# A nanobody against 14 kDa phosphohistidine phosphatase

This site on 14 kDa phosphohistidine phosphatase poses a mixed chemical problem. Hydrophobic side chains on its helices lie beside loops and strands bearing charges of both signs, so a binder has to cover the greasy surface while satisfying the polar groups around it. Every structure and effect described here is computed, and none is measured.

Target sequence: MANSAEVDDKNYHILNSFTDVDIDESGTFKYILIKLTDRRSSSSKFIVRGYSWASYHADILDRLTASFEAASLTVECVGGGRIRRNENEILVYGYSTGFGRADHTITAERLRKAFPTLKISYSNDGY

Starting nanobody: QVQLQESGGGLVQAGGSLRLSCAASGNTSRIDFMGWYRQAPGKEREFVAAIIGEDYTVYADSVKGRFTISRDNAKNTVYLQMNSLKPEDTAVYYCASTAGIYWGQGTQVTVSS

Predicted structure:
Amino acid sequence: MANSAEVDDKNYHILNSFTDVDIDESGTFKYILIKLTDRRSSSSKFIVRGYSWASYHADILDRLTASFEAASLTVECVGGGRIRRNENEILVYGYSTGFGRADHTITAERLRKAFPTLKISYSNDGY
Amino acid sequence: QVQLQESGGGLVQAGGSLRLSCAASGNTSRIDFMGWYRQAPGKEREFVAAIIGEDYTVYADSVKGRFTISRDNAKNTVYLQMNSLKPEDTAVYYCASTAGIYWGQGTQVTVSS
């Protein structure tokens, strides 16, 4: 059978292939809020990415940009901050000196969906 | 949280073929992107191919028609079949997952004339 070479072009939604939230399991680490836009449909969504290995907020964006662009997605960092996470709760706070403060209400909404058993809070005070 | 191990690199004559493998381990349930990048000496790392989501594949123009990416979900393994190899394909090939958050150590591919 030669069906492996067929292209299925109908209604594939590449944005749905990327998870809304990917963050480390514990600790205090930098995060960025990203707006992904599908160039073909003009649909968009916000995603949350945060990792302890990131020395700067830009390090996160730098790792992601080429892959999203290869997927025909426009990637825009719309701010950053920090996440403090333990087994019971997540606090979203702070800002990025380079990208500014993310809208932490958007981040918190995504986190509540991803982690329905955790207490999710945010603060626009502090760094 | 995801470990990637490449294999299958080596020395091959121009016009030949190689098949690279990338095995993923650790927390693989959230992998939404697996792909290949390469870096030739003195050049920037460049995208080669990826599988995104279920079966959406993307290729750099320089490898279209010669390289095929595939996945074995049972083994959490992605393959890059490289045919009609050219000296310009000589590079260290890196596997990446989660849109470039996790990377392997790389495998050398050398194409001799």

Numbering is sequential along each chain and follows no antibody scheme. Mutations are always in the binder, and each design is built on and compared with the incumbent, the best design so far.

At the start, the binder's CDR1 meets target F18, T19 and D22, and its CDR2 covers the region around target I14. CDR3 reaches target Y51, W53 and the helix running from R63, which framework residues Y37 and F47 also touch.

## CDR1 and CDR3

D32N, in CDR1, sharply reduces predicted binding. Binder D32 rests against target F18 and hydrogen-bonds to the T19 backbone, whereas the variant cannot be placed reliably. Asparagine is nearly the same shape, so the lost charge is the likely cause, with target R49 nearby.

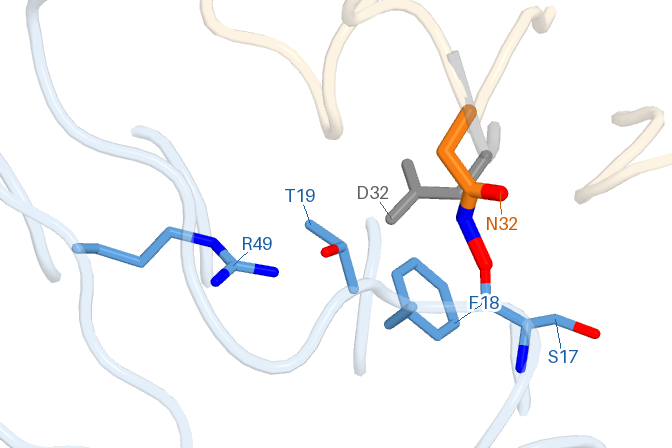
D32N near target S17, F18, T19 and R49, with the old side chain in gray, the new one in orange and target residues in blue. Throughout, dashed lines are the polar contacts of just the one model drawn; the description keeps to bonds found in a majority of the models.

With A99I, in CDR3, the design ranks lower. Binder A99 sits against target F68 and forms a backbone hydrogen bond to S67, but isoleucine keeps no consistent contact. Its branched bulk probably prevents the loop from approaching the helix.

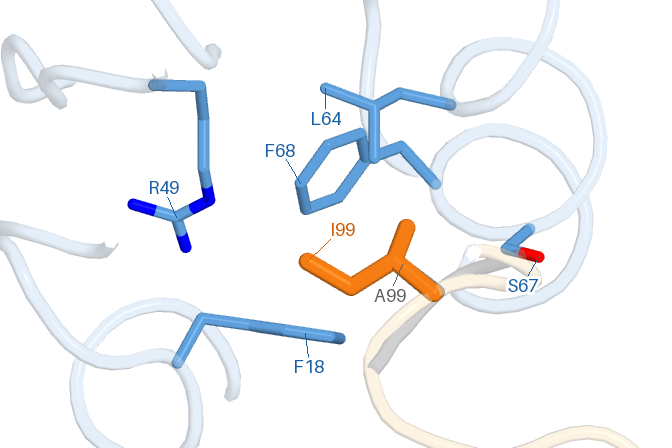
A99I with target F18, R49, L64, S67 and F68.

T28I leaves predicted binding essentially unchanged. Neither side chain at this CDR1 position engages the target consistently, and the mutation is not kept.

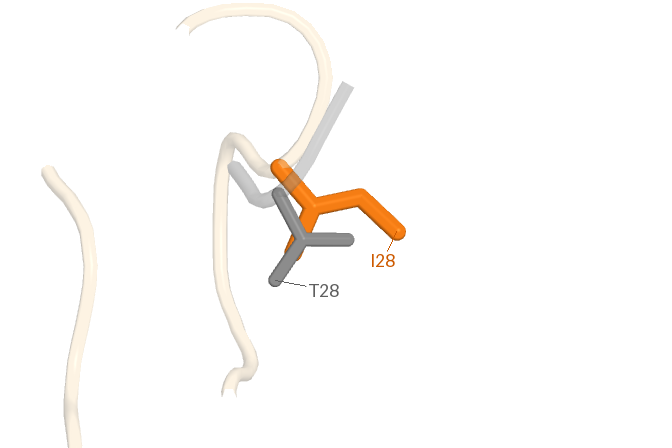
T28I, with no target residue close enough to be drawn.

When T28I, R30S and D32N are combined, computed binding goes down steeply. The incumbent's R30 hydrogen-bonds to target T19 and forms a salt bridge with D22, while the variant has no dependable pose. D32N alone does comparable damage, so little can be learned about R30S.

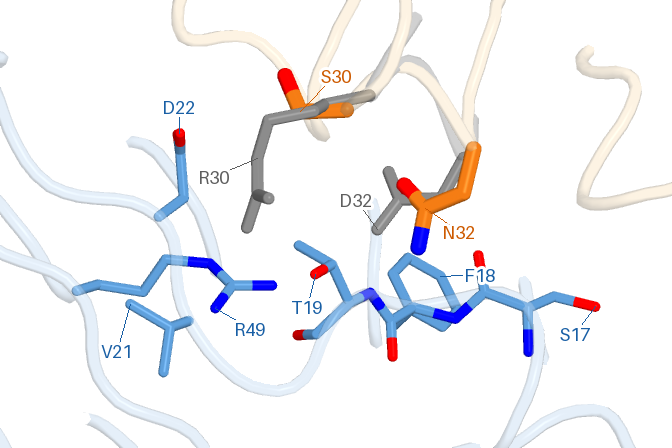
D32N and R30S beside target S17, F18, T19, V21, D22 and R49.

T98Y, in CDR3, ranks far lower. Binder T98 only grazes target D22 and L64, yet with tyrosine the complex becomes uncertain. A lightly touching residue may still have little room for a ring.

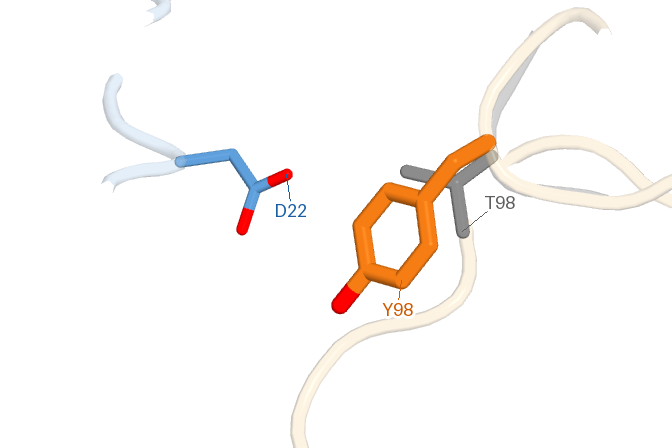
T98Y next to target D22.

For G100W, predicted affinity decreases greatly. Binder G100 skims target R63 and S67, and the tryptophan variant finds no credible placement. The large indole may crowd the helix, or CDR3 may need a backbone shape that glycine allows.

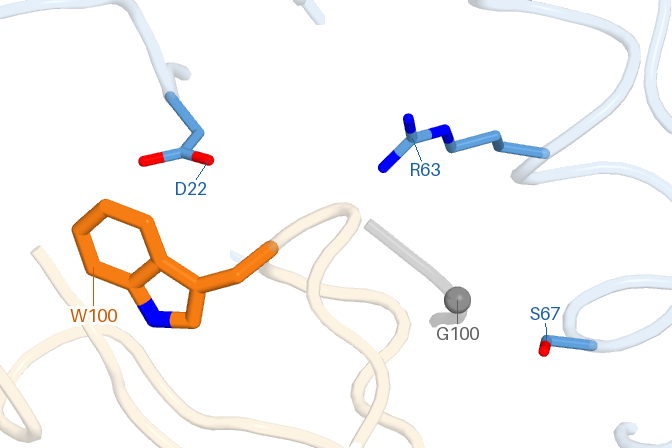
G100W, laid onto the earlier design's pose, with target D22, R63 and S67.

## CDR2 together with CDR3

The design carrying Y56M, V58W and A99E ranks much lower. In the incumbent, Y56 lies against target Y12 and I14, and V58 brushes A70, but the variant's contacts cannot be trusted. Glutamate beside target F68 is a plausible problem, since isoleucine also fares poorly at binder position 99, but the mutations are not separated.

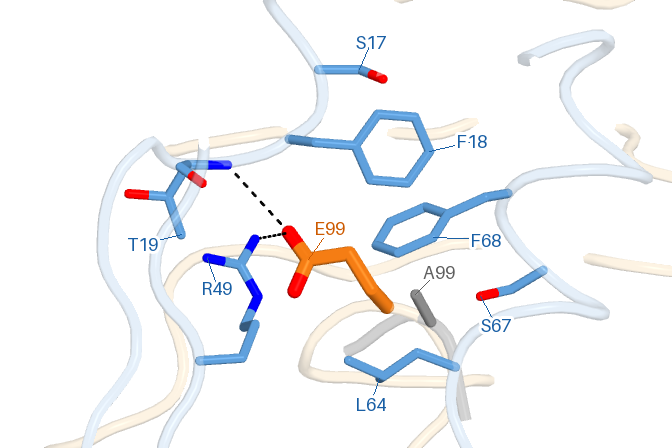
A99E among target S17, F18, T19, R49, L64, S67 and F68.

G53A, Y56L and Y102I together bring a large drop in computed binding. Beforehand, binder G53 lightly touches target S17, Y56 covers Y12 and I14, and Y102 just reaches D22. No reliable pose remains to show which change is responsible.

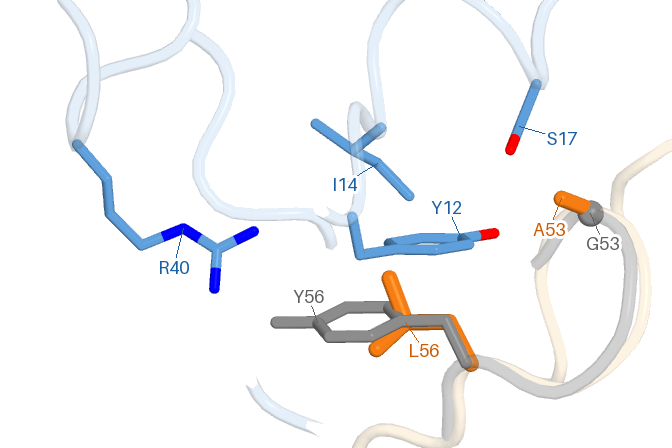
Y56L and G53A, laid onto the earlier design's pose, near target Y12, I14, S17 and R40.

## The target's polar patch at T19, D22 and R49

D32E reduces predicted binding. The glutamate contacts target S17, F18 and T19 and forms a salt bridge with R49, but lacks aspartate's hydrogen bond to the T19 backbone. The loss is milder than with asparagine, suggesting that charge preserves the pose while side-chain length sets the fit.

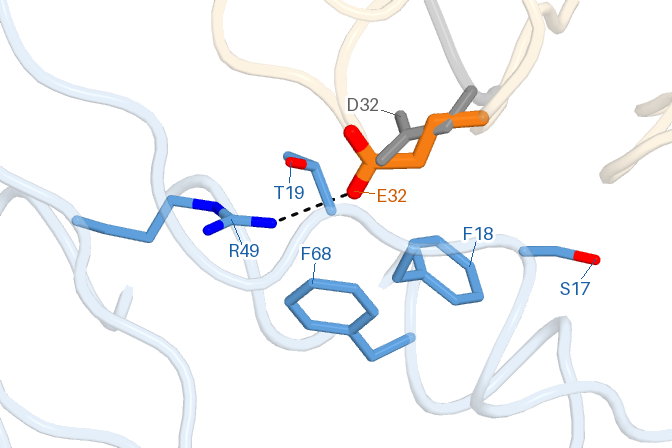
D32E with target S17, F18, T19, R49 and F68.

With T98N, computed binding goes up, and this design becomes the incumbent. Like threonine, asparagine makes only glancing contact with target D22 and L64, so the contacts do not explain the gain. A compact amide may suit the neighboring carboxylate without demanding the space that tyrosine does.

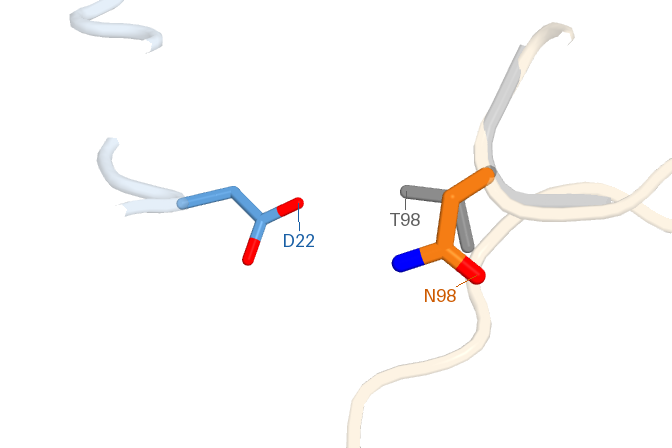
T98N beside target D22.

Predicted affinity decreases sharply with D32S. In the current incumbent, binder D32 forms a salt bridge with target R49 as well as meeting F18 and the T19 backbone. The serine variant has no dependable pose. Both neutral replacements thus behave alike, supporting the inference that this position needs a short acid.

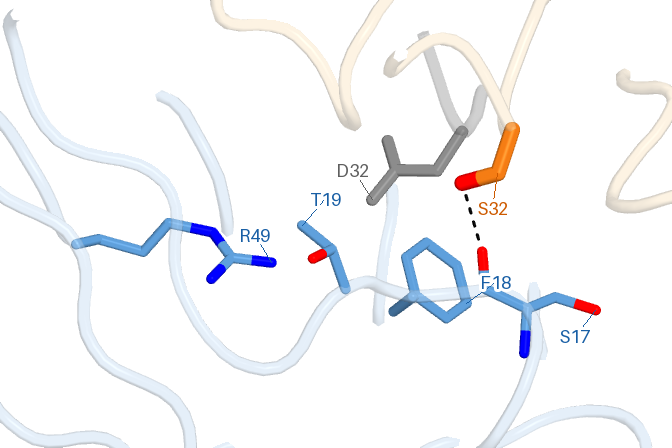
D32S near target S17, F18, T19 and R49.

R30T ranks higher and is carried forward. In the incumbent, binder R30 hydrogen-bonds to the target V21 backbone and pairs with D22, whereas threonine merely grazes D22. The lost contacts do not account for the improvement. One possibility is that the salt bridge fails to repay the cost of ordering and desolvating a long arginine.

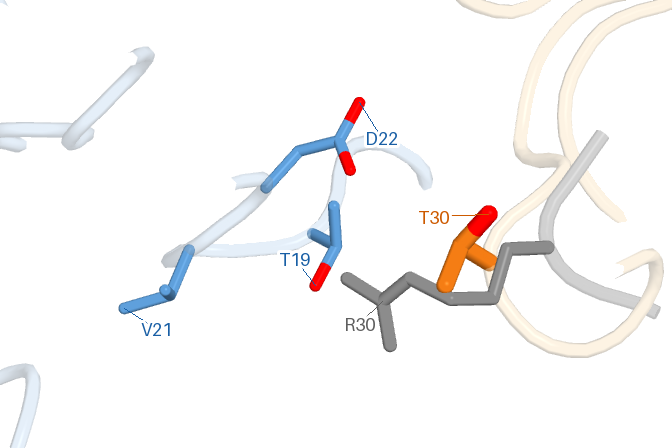
R30T with target T19, V21 and D22.

## CDR2 across the target's helices

Combining G53K, Y56V and V58F gives a design that ranks far lower. The incumbent's G53 sits close to target Y12 and S17, Y56 rests on Y12 and I14, and V58 brushes A70 and A71. The variant cannot be positioned with confidence. Added bulk at binder positions 53 or 58 could be responsible, as could the loss of the tyrosine.

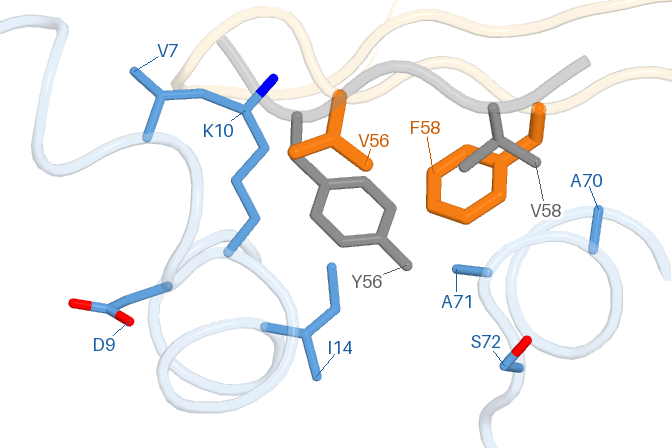
Y56V and V58F near target V7, D9, K10, I14, A70, A71 and S72.

With I52V, T57I and V58I, predicted binding is improved, and all three enter the incumbent. Binder V52 keeps target I14 and F18 and adds S17, giving up A71 and a backbone hydrogen bond to Y12. Binder I58 now sits firmly against target A70 and A71, while position 57 has no consistent contact before or after. The aliphatic residues may share the surface more effectively this way, though no single mutation can be credited.

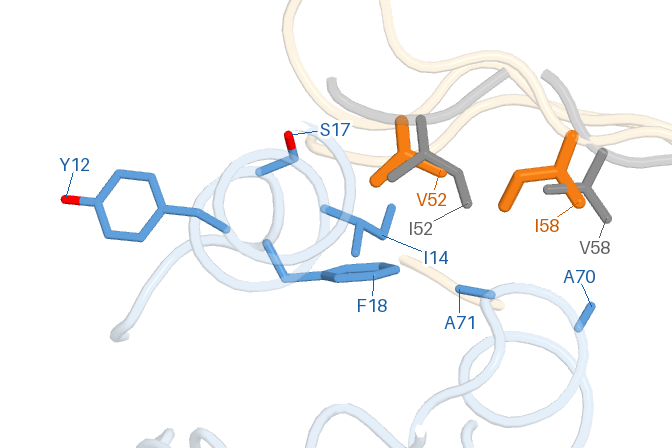
I52V and V58I with target Y12, I14, S17, F18, A70 and A71.

## The flanks of the interface

Y102N, in CDR3, greatly reduces predicted binding. Binder Y102 only skims target D24 and Y51, and asparagine makes no lasting contact. Elsewhere, framework Y37 loses its packing against target A66. The effect seems too large for such light contacts, so the tyrosine may help support the loop or the binder's orientation.

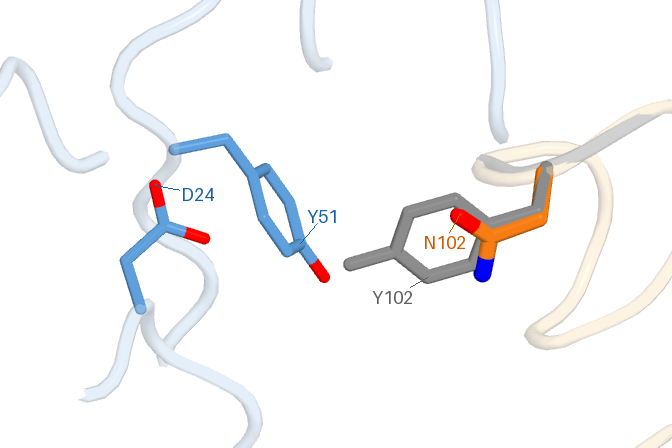
Y102N near target D24 and Y51.

For Y56R, N98Q and I101F together, computed binding goes down a long way. In the incumbent, Y56 lies along target K10, H13 and I14, and N98 now hydrogen-bonds to D22. Binder I101 nestles against target Y51, W53 and L64, with a backbone hydrogen bond to R63. The variant has no trustworthy pose. Arginine might be repelled by target K10, or either larger CDR3 residue might fit poorly.

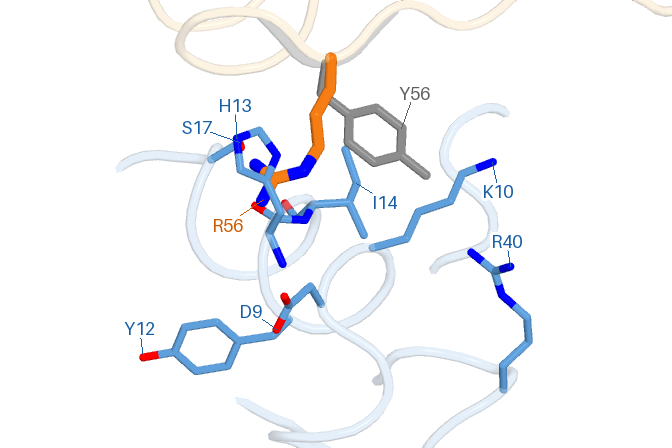
Y56R, laid onto the earlier design's pose, with target D9, K10, Y12, H13, I14, S17 and R40.

Y56L alone ranks about level with the incumbent and is not adopted. Leucine keeps target I14 but gives up K10 and H13, suggesting that hydrophobic cover of I14 is enough here. This casts suspicion on G53A or Y102I in the earlier combination, although that design had a different background.

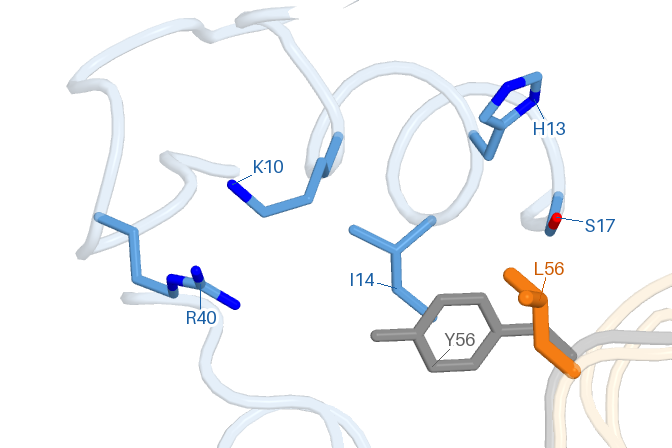
Y56L with target K10, H13, I14, S17 and R40.

N27K, Y56F and I101L together cause a large decrease in predicted affinity. Binder K27, in CDR1, turns a light touch on target E25 into a salt bridge, and F56 keeps K10 and I14 but loses H13. Binder L101 retains target Y51, W53 and the R63 backbone bond but leaves L64. Binder Y37 also loses target A66, and N98 loses its bond to D22. Since position 56 tolerates leucine, a CDR3 shift caused by I101L is a reasonable but untested explanation.

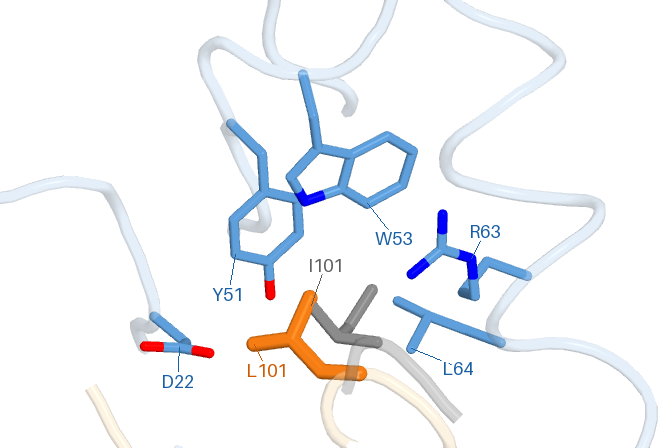
I101L among target D22, Y51, W53, R63 and L64.

## What this target wants from a binder

The best design carries R30T, I52V, T57I, V58I and T98N. It ranks far higher than the start, and its interface is predicted with confidence.

Final nanobody: QVQLQESGGGLVQAGGSLRLSCAASGNTSTIDFMGWYRQAPGKEREFVAAIVGEDYIIYADSVKGRFTISRDNAKNTVYLQMNSLKPEDTAVYYCASNAGIYWGQGTQVTVSS

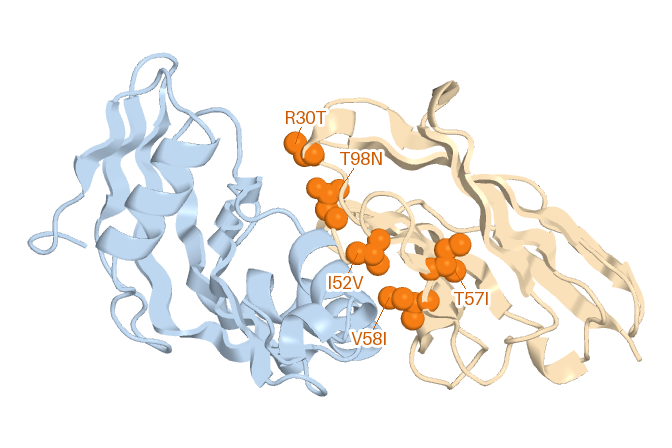
The whole final complex, with the target in pale blue, the binder in pale orange and side chains that differ from the start as orange spheres.

The predictions favor aspartate at binder position 32, where it meets target F18, the T19 backbone and R49. Neutral replacements cost the most, and glutamate is only a partial substitute. Near target D22, they favor modest polar residues at binder positions 30 and 98, threonine and asparagine respectively.

In CDR3, they favor small A99 and G100 against the target helix, along with Y102 despite its light contacts. Binder I101 is best retained against target Y51, W53 and L64, although its replacements appear only in combinations.

In CDR2, the favored set is V52, I57 and I58, with V52 on target I14 and F18 and I58 on A70 and A71. Tyrosine or leucine serves at position 56. The unmutated binder residues F33, Y37, F47 and D55 complete the modelled interface, meeting target F18, S67, A66, A70 and H13.

The predictions argue against bulky side chains at binder positions 98 to 100 and, less certainly, against enlarging G53 or placing an aromatic at 58. A salt bridge alone is a poor guide here: designs with one at E32 or K27 rank lower, while the design that gives one up at position 30 ranks higher.